A nanobody against a DUF1858 domain-containing protein

The surface this nanobody covers is a mostly helical patch on a DUF1858 domain-containing protein from Bacteroidota. It is rich in valine and isoleucine, with a lysine and a few other polar residues among them. All structures and effects on binding described here come from computation, and none has been measured.

Target sequence: MSHKLLMITPKTRVGELLEAYPALEQVLIDISPVFAKLKNPVLRRTVAKVATLQQAAIIGNMPVENLVNHLRLAVGQDQMSESAGDEDYLSANPPEWFHNEAILPHFDATVMINRGENPMNEILSHAKRLSGDQIFELVTPFVPAPIIGILKEKGFQVWSLQALGQVKTYIRKCQE

Starting nanobody: EVQLVESGGGLVQAGGSLRLSCVASGITFRMDLAAWYRQPPGNERDWVATIIGGATFYADSVKGRFTVSRDNAKNTLYLQMNSLEPEDTATYYCWDDDGDIWGQGTLVTVSS

Predicted structure:
């Protein structure tokens, strides 16, 4: 079972989603009874392999952003429940490496996420281009835990805070 | 009795187009998921396309070339097949989830 790093977007495939987050099958059924058809193995090996969350939202007769946000919250709630005290993603106190004047690249992924696009490659591209003390400011509508995990694994320093209904995440290359 | 009857198959040259129809009696497609499958000569039955409500889904081999649609007033499922290739040669079957039933099939032969 992969806990990891699937960013849920309108383009995420249902089969992919359920492989990464098996508990979301019941969440989908709770959202709309039409998703109970996912228990049909014929659909699981055909439609679910190709269907995106955008298409699932059409089937469920709802806006795709509502579906995606519900699924993201459920994944975040499961992660918080398993990890009790995961608020260390968010801190009001900036780390010693943070300098406001060093913020150079800025990327607001909120619009891209709301259009159903996956911001992961764009975010990683910005992070790869960092040099020296440059700090990348990323704006998202929620804590981007999968992205934070990838960046920390790649050796970046990361700090996130809540601001005005958004999350700002600051990213710098590790100096050591 | 619930029946599905496919029609519209035939011989067509590569690059050509055909439109298949599947007429249902005793059921309504409006409430169900419906699909097209095909069985190439000597091979297993393969999924082609599915329609659920207003959403359509396609196997990778036919995406962009085939279009599934439904006319609920006529109780008919359609498969528009464009840019046909010899590999599309198969008996095409209509399937309905609610009755878990199949039609008898319509043969499509694509010549090079």
């Amino acid at each position: 079972m992969s806990h990891k790093l699937l960013m849920i977007t309108p383009k995420t495939r249902v089969g992919e989603l359920l492989e990464a987050y098996p508990a979301l099958e019941q969440v989908l059924i709770d959202i709309s009874p039409v998703f109970a058809k996912l228990k049909n193995p014929v659909l699981r090996r055909t439609v679910a392999k190709v269907a995106t969350l955008q298409q699932a939202a059409i089937i469920g007769n709802m806006p795709v952003e509502n579906l995606v946000n519900h699924l993201r919250l459920a994944v975040g709630q499961d992660q918080m429940s398993e990890s009790a005290g995961d608020e260390d993603y968010l801190s009001a106190n900036p780390p010693e490496w943070f300098h406001n004047e060093a913020i150079l690249p800025h990327f607001d992924a909120t619009v891209m996420i709301n259009r159903g696009e996956n911001p992961m490659n764009e975010i990683l591209s910005h992070a790869k281009r960092l040099s020296g003390d440059q700090i990348f400011e990323l704006v998202t509508p929620f804590v981007p835990a999968p992205i934070i995990g990838i960046l920390k694994e790649k050796g970046f320093q990361v700090w996130s805070l809540q601001a005005l209904g958004q999350v700002k995440t600051y990213i710098r290359k590790c100096q050591e | 009795e619930v029946q599905l009857v496919e029609s519209g198959g035939g011989l067509v040259q590569a690059g050509g187009s055909l439109r298949l129809s599947c007429v249902a009696s005793g059921i309504t497609f409006r409430m169900d998921l419906a699909a097209w499958y095909r069985q190439p000569p000597g091979n297993e039955r393969d999924w082609v396309a599915t329609i659920i409500g207003g959403a359509t889904f396609y196997a990778d081999s036919v995406k962009g070339r085939f279009t599934v649609s439904r006319d609920n007033a006529k109780n008919t499922l359609y498969l528009q097949m464009n840019s046909l290739e010899p590999e599309d040669t198969a008996t095409y079957y209509c399937w309905d989830d609610d009755g878990d039933i199949w039609g008898q099939g319509t043969l499509v032969t694509v010549s090079s």

Residues are numbered sequentially along each chain, without an antibody numbering scheme. At the start, binder Phe57 in the CDR2 loop lies against target Val47, Val50, Ala51, Gln55 and Ile59. Binder Leu33 in CDR1 meets target Lys37 and Leu43, while binder Asp97 in CDR3 forms a salt bridge with that lysine. Each design is made from, and compared with, the best so far, called the incumbent.

What does p.Ala55Ile do in CDR2?

Prediction: The design is predicted to bind more tightly. Alanine reaches only target Ile59, whereas isoleucine also reaches Ile58, probably burying more of this nonpolar pair. The replacement is carried forward.

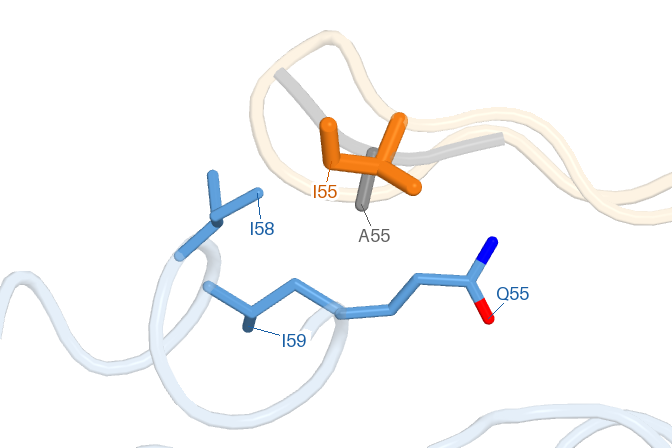
Binder p.Ala55Ile beside target Gln55, Ile58 and Ile59, with the old side chain gray, the new one orange and target residues blue. In every panel, a dashed line is a polar contact in that particular model; the text counts only contacts that most of the models share.

How do p.Thr50Asp and p.Phe57Trp in CDR2 fare with p.Trp95Phe in CDR3?

Prediction: The calculation strongly disfavors them, and the incumbent stays. Beforehand, binder Thr50 rests on target Val47, binder Phe57 covers the nonpolar patch, and binder Trp95 grazes target Asn40. The new design cannot be placed reliably, so its contacts are unknown. A charge beside valine or an oversized ring could be responsible.

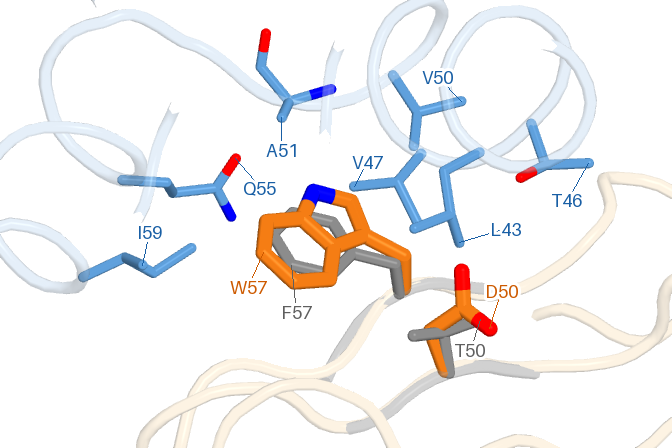
Binder p.Phe57Trp and p.Thr50Asp, overlaid on the incumbent's pose near target Val47, Val50 and Ile59.

What follows from p.Leu33Glu, p.Ile55Trp and p.Phe57Tyr?

Prediction: This is a far poorer predicted binder, and it is dropped. All three old side chains press against the target, but the model finds no dependable arrangement for their successors. Glutamate may suit target Leu43 poorly, and the larger rings may crowd the surface around target Ile59. These possibilities cannot be separated.

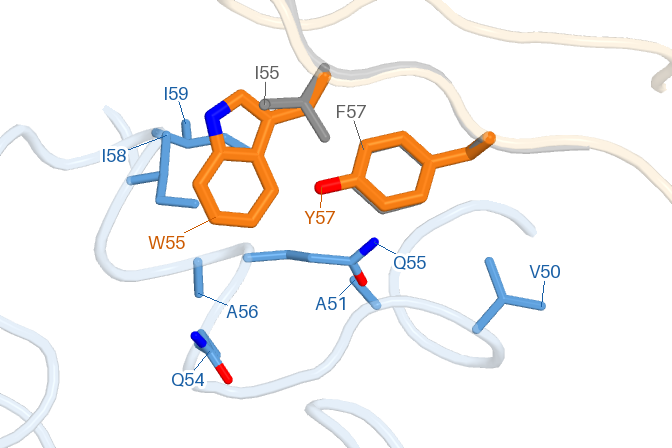
Binder p.Phe57Tyr and p.Ile55Trp, overlaid on the incumbent's pose near target Val50, Gln55, Ile58 and Ile59.

What about p.Thr50Leu alone?

Prediction: The nanobody is predicted to bind more weakly, so threonine stays. Either residue touches target Val47, and binder Asp97 even gains packing against target Lys37. The contacts do not explain the loss, though leucine may be too bulky here.

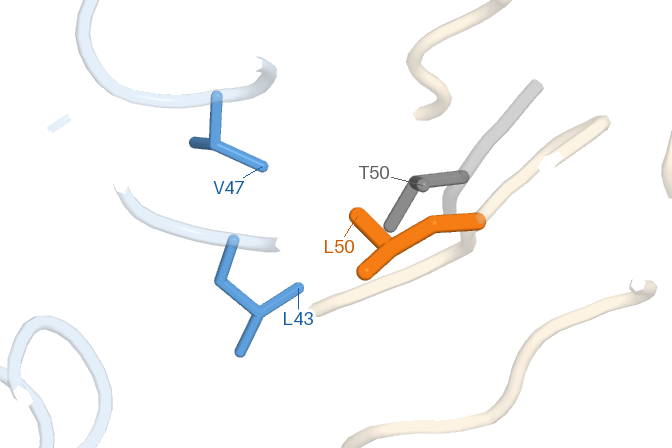
Binder p.Thr50Leu with target Leu43 and Val47.

How does the CDR3 replacement p.Trp95Leu compare?

Prediction: Computed binding is about the same, and the incumbent stands. Tryptophan only brushes target Asn40, and leucine has no lasting partner, while binder Ile52 picks up a contact with target Val47. The large ring seems to contribute little in this setting.

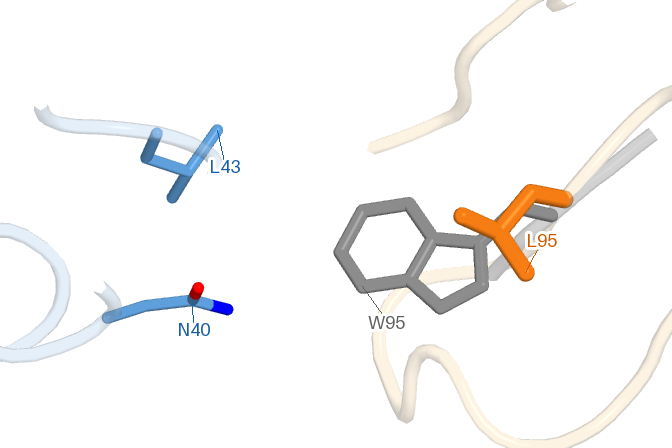
Binder p.Trp95Leu with target Asn40 and Leu43.

What happens with p.Asp97Gln in the same loop?

Prediction: The calculation neither favors nor disfavors it, and aspartate is retained. The salt bridge to target Lys37 gives way to a hydrogen bond and packing against that lysine, and binder Ile55 loses touch with target Ile59. A neutral polar partner can apparently stand in for the charged one.

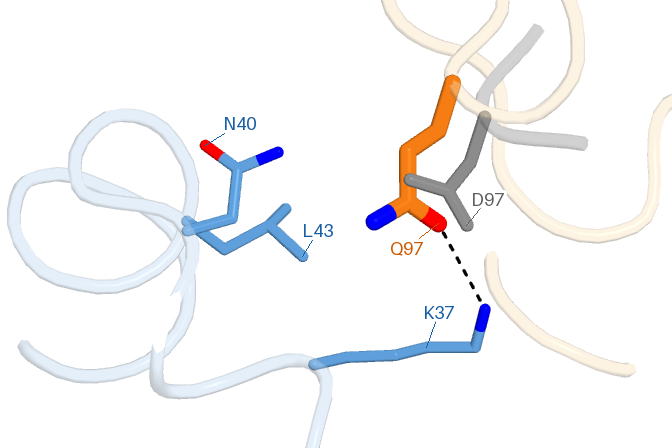
Binder p.Asp97Gln with target Lys37, Asn40 and Leu43.

What comes of combining p.Leu33Ile, p.Ile52Leu and p.Phe57Tyr?

Prediction: The combination is computed to be highly unfavorable and is discarded. In the incumbent, binder Leu33 leans on target Lys37 and Leu43, and binder Ile52 joins Phe57 on target Ile59. No trustworthy complex emerges afterward. Altered branching or an added hydroxyl may upset a close fit, but no single replacement can be blamed.

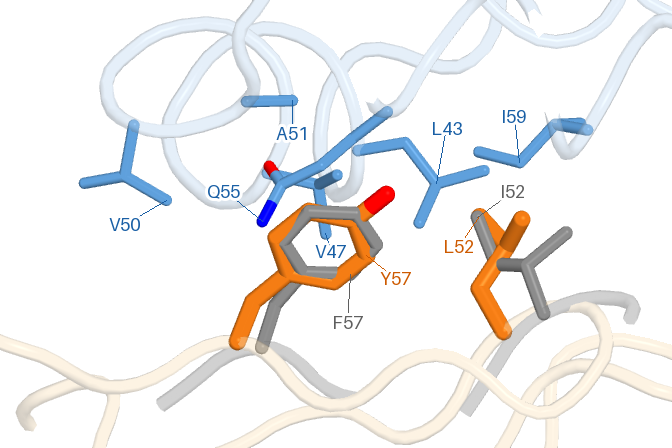
Binder p.Phe57Tyr and p.Ile52Leu near target Val47, Val50, Gln55 and Ile59.

And if p.Ile52Leu is paired with p.Ile55Val?

Prediction: The pair makes a better predicted binder, which becomes the incumbent. Binder Leu52 keeps target Ile59 and adds Lys37, while binder Val55 keeps target Ile58 and Ile59 and adds Gln55. The wider packing may explain the gain, since lysine and glutamine both offer nonpolar stems. Either replacement, or both, could be responsible.

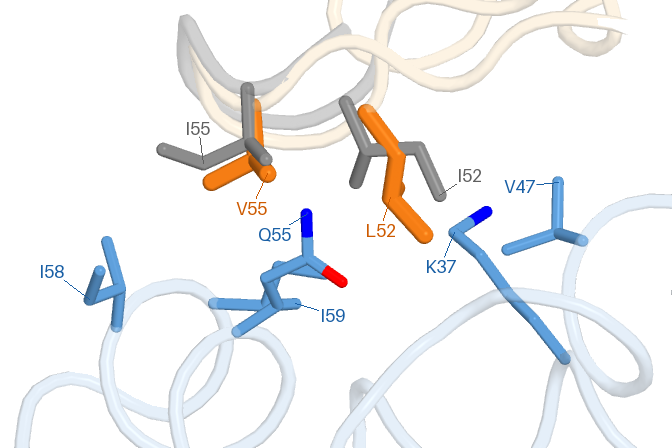
Binder p.Ile55Val and p.Ile52Leu near target Lys37, Gln55, Ile58 and Ile59.

What is the effect of p.Leu52Gln?

Prediction: Modelled binding hardly changes, and leucine stays. Glutamine holds on to target Ile59 but gives up Lys37. This suggests that the position accepts a polar residue and that its lysine contact is dispensable.

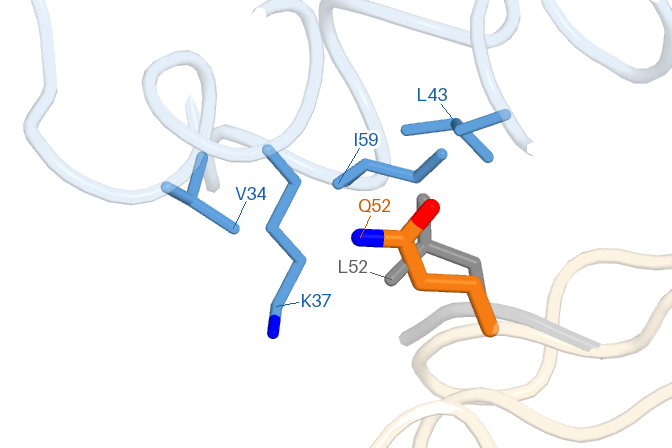
Binder p.Leu52Gln with target Val34, Lys37, Leu43 and Ile59.

Where does p.Thr56Leu in CDR2 leave the design?

Prediction: It comes out level with the incumbent in the calculation and is not adopted. Threonine and leucine alike only skim target Gln55, so the added nonpolar surface probably has little to cover.

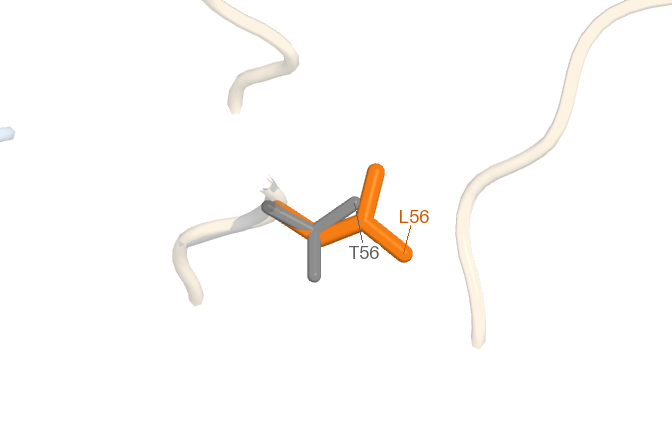
Binder p.Thr56Leu, with no target residue near enough to be drawn.

What does p.Gly53Arg do, also in CDR2?

Prediction: The calculation favors it, and arginine is carried forward. Glycine has no persistent contact with the target. Arginine lies against target Val34 and Ile59 and hydrogen bonds to the backbone of the latter. Its long stem and hydrogen-donating tip plausibly suit a spot where nonpolar side chains adjoin an available carbonyl.

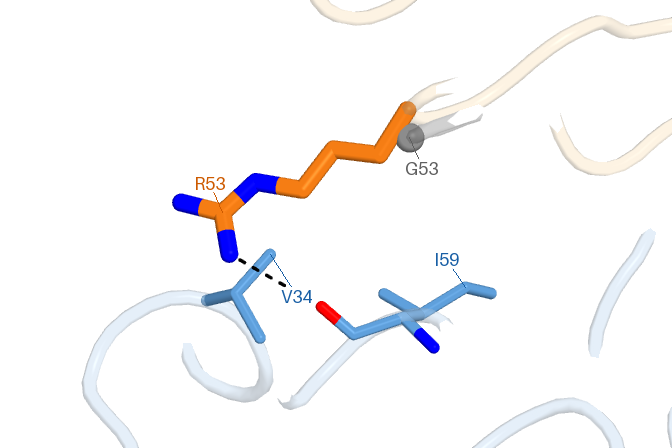
Binder p.Gly53Arg with target Val34 and Ile59.

How do p.Thr28Asp and p.Arg30Ser in CDR1 fare alongside p.Leu52His?

Prediction: Expected binding is essentially unchanged, so the incumbent remains. Binder positions 28 and 30 have no stable hold on the target before or after. Histidine meets target Lys37 and Ile59 just as leucine does, which is consistent with the even result.

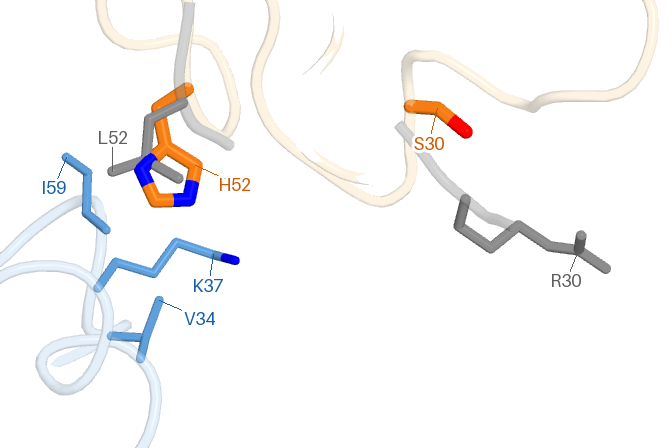
Binder p.Leu52His and p.Arg30Ser, shown with target Val34, Lys37 and Ile59.

What results from p.Leu52Phe, p.Thr56Phe and p.Phe57Tyr?

Prediction: This design is predicted to bind much more weakly and is set aside. The old residues span the target from Lys37 to the patch around Val47 and Ile59, with binder Thr56 on the fringe. The new ones cannot be positioned with any certainty. Three enlarged side chains may be more than CDR2 can fit against this surface.

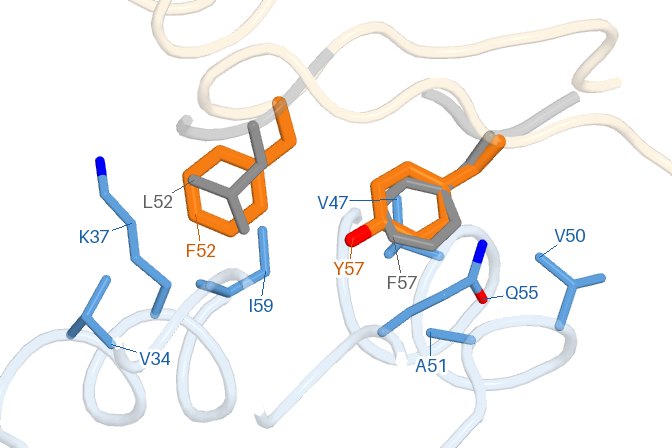
Binder p.Phe57Tyr and p.Leu52Phe near target Lys37, Val47, Val50 and Ile59.

What about p.Leu33Arg with p.Phe57Tyr?

Prediction: The pair is heavily disfavored by the calculation, and the incumbent holds. No credible bound geometry remains to compare with the packing of binder Leu33 and Phe57. Arginine might repel target Lys37, and tyrosine might bury a hydroxyl without a partner. Every design with Tyr57 fares badly, which casts suspicion on it, although it is never tried alone.

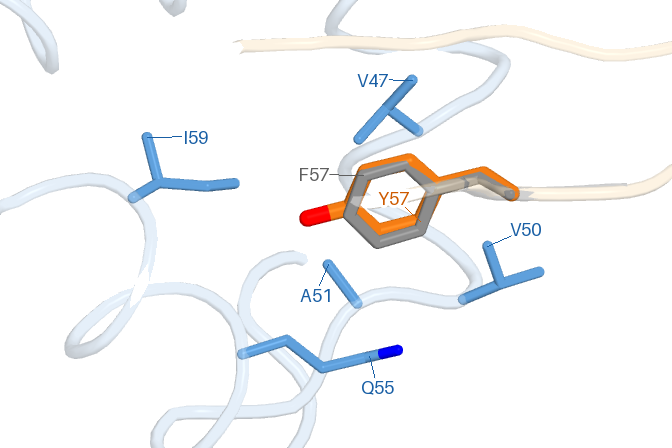
Binder p.Phe57Tyr, overlaid on the incumbent's pose near target Val47, Val50, Ala51, Gln55 and Ile59.

What happens when p.Thr28Asp, p.Ala34Met and p.Leu52His come together?

Prediction: The set is computed to be favorable, and all three enter the incumbent. Binder positions 28 and 34 still make no regular target contact, and His52 keeps leucine's partners, target Lys37 and Ile59. The gains lie elsewhere: binder Asp32 and Asp98 form salt bridges with target Lys37, and binder Trp95 settles against target Leu43.

The earlier design with Asp28 and His52 makes little difference, which points to adding Met34, keeping Arg30, or both. Methionine might shift the loops from within the nanobody, but that is an inference.

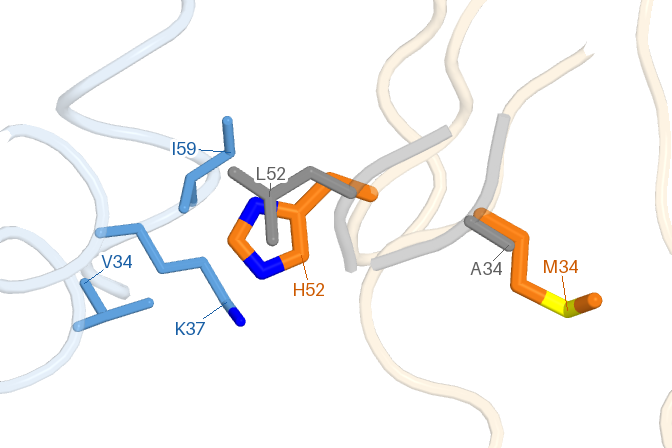
Binder p.Leu52His and p.Ala34Met, shown with target Val34, Lys37 and Ile59.

How does p.Val55Leu compare?

Prediction: It yields a much poorer predicted binder, and valine stays. Leucine touches the same target residues, Gln55, Ile58 and Ile59, but binder His52 loses its contact with target Ile59. Size alone is an unlikely cause, since isoleucine is favored here in an earlier design. Branching next to the backbone, shared by valine and isoleucine, may fit better, though the neighboring residues have also changed since then.

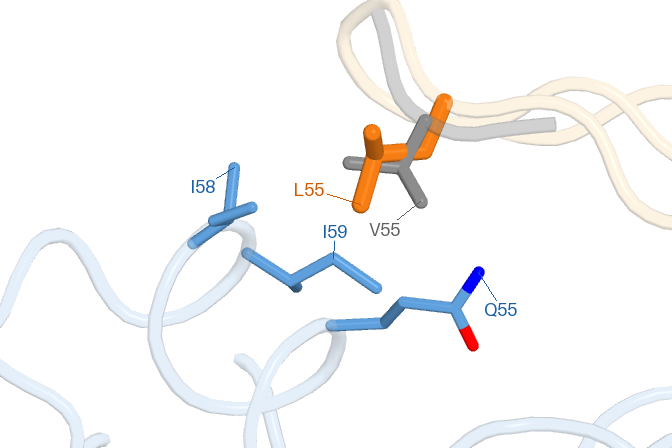
Binder p.Val55Leu with target Gln55, Ile58 and Ile59.

The best design overall carries p.Thr28Asp, p.Ala34Met, p.Ile52His, p.Gly53Arg and p.Ala55Val relative to the starting nanobody, and is predicted to bind far more tightly than it.

Final nanobody: EVQLVESGGGLVQAGGSLRLSCVASGIDFRMDLMAWYRQPPGNERDWVATIHRGVTFYADSVKGRFTVSRDNAKNTLYLQMNSLEPEDTATYYCWDDDGDIWGQGTLVTVSS

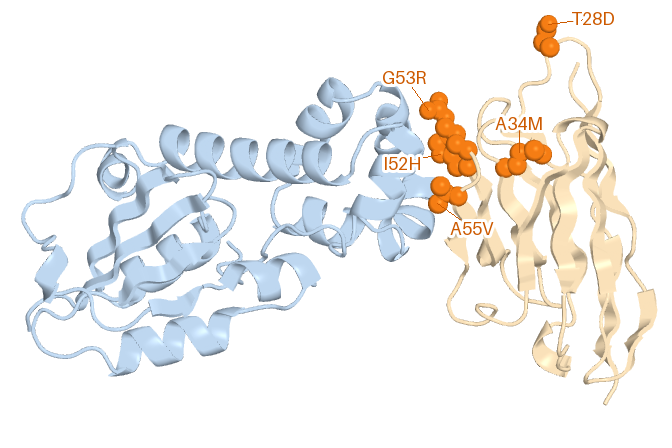
The whole final complex, with the target pale blue, the binder pale orange and side chains that differ from the start as orange spheres.

What does this target want from a binder?

The predictions favor a closely fitted nonpolar cover over target Val47, Val50, Ala51, Ile58 and Ile59. The binder supplies it with phenylalanine at 57, a compact threonine at 50 and a beta-branched residue at 55, valine in the best design, while its framework Trp47 rests on target Thr46. Arginine at binder position 53 is favored as well, adding packing and a hydrogen bond to the target backbone.

Around target Lys37, the favored design places the acidic binder residues Asp32, Asp97 and Asp98, with binder Leu33 and Trp95 against target Leu43. There is some latitude: glutamine at 97 and leucine at 95 are each tolerated in an earlier incumbent, position 52 accepts leucine, glutamine or histidine, and position 56 accepts threonine or leucine.

The predictions argue against leucine at binder positions 50 and 55, each tested alone. They also warn against tyrosine or tryptophan at 57, aspartate at 50 and replacing Leu33, although that evidence comes only from designs with several replacements at once.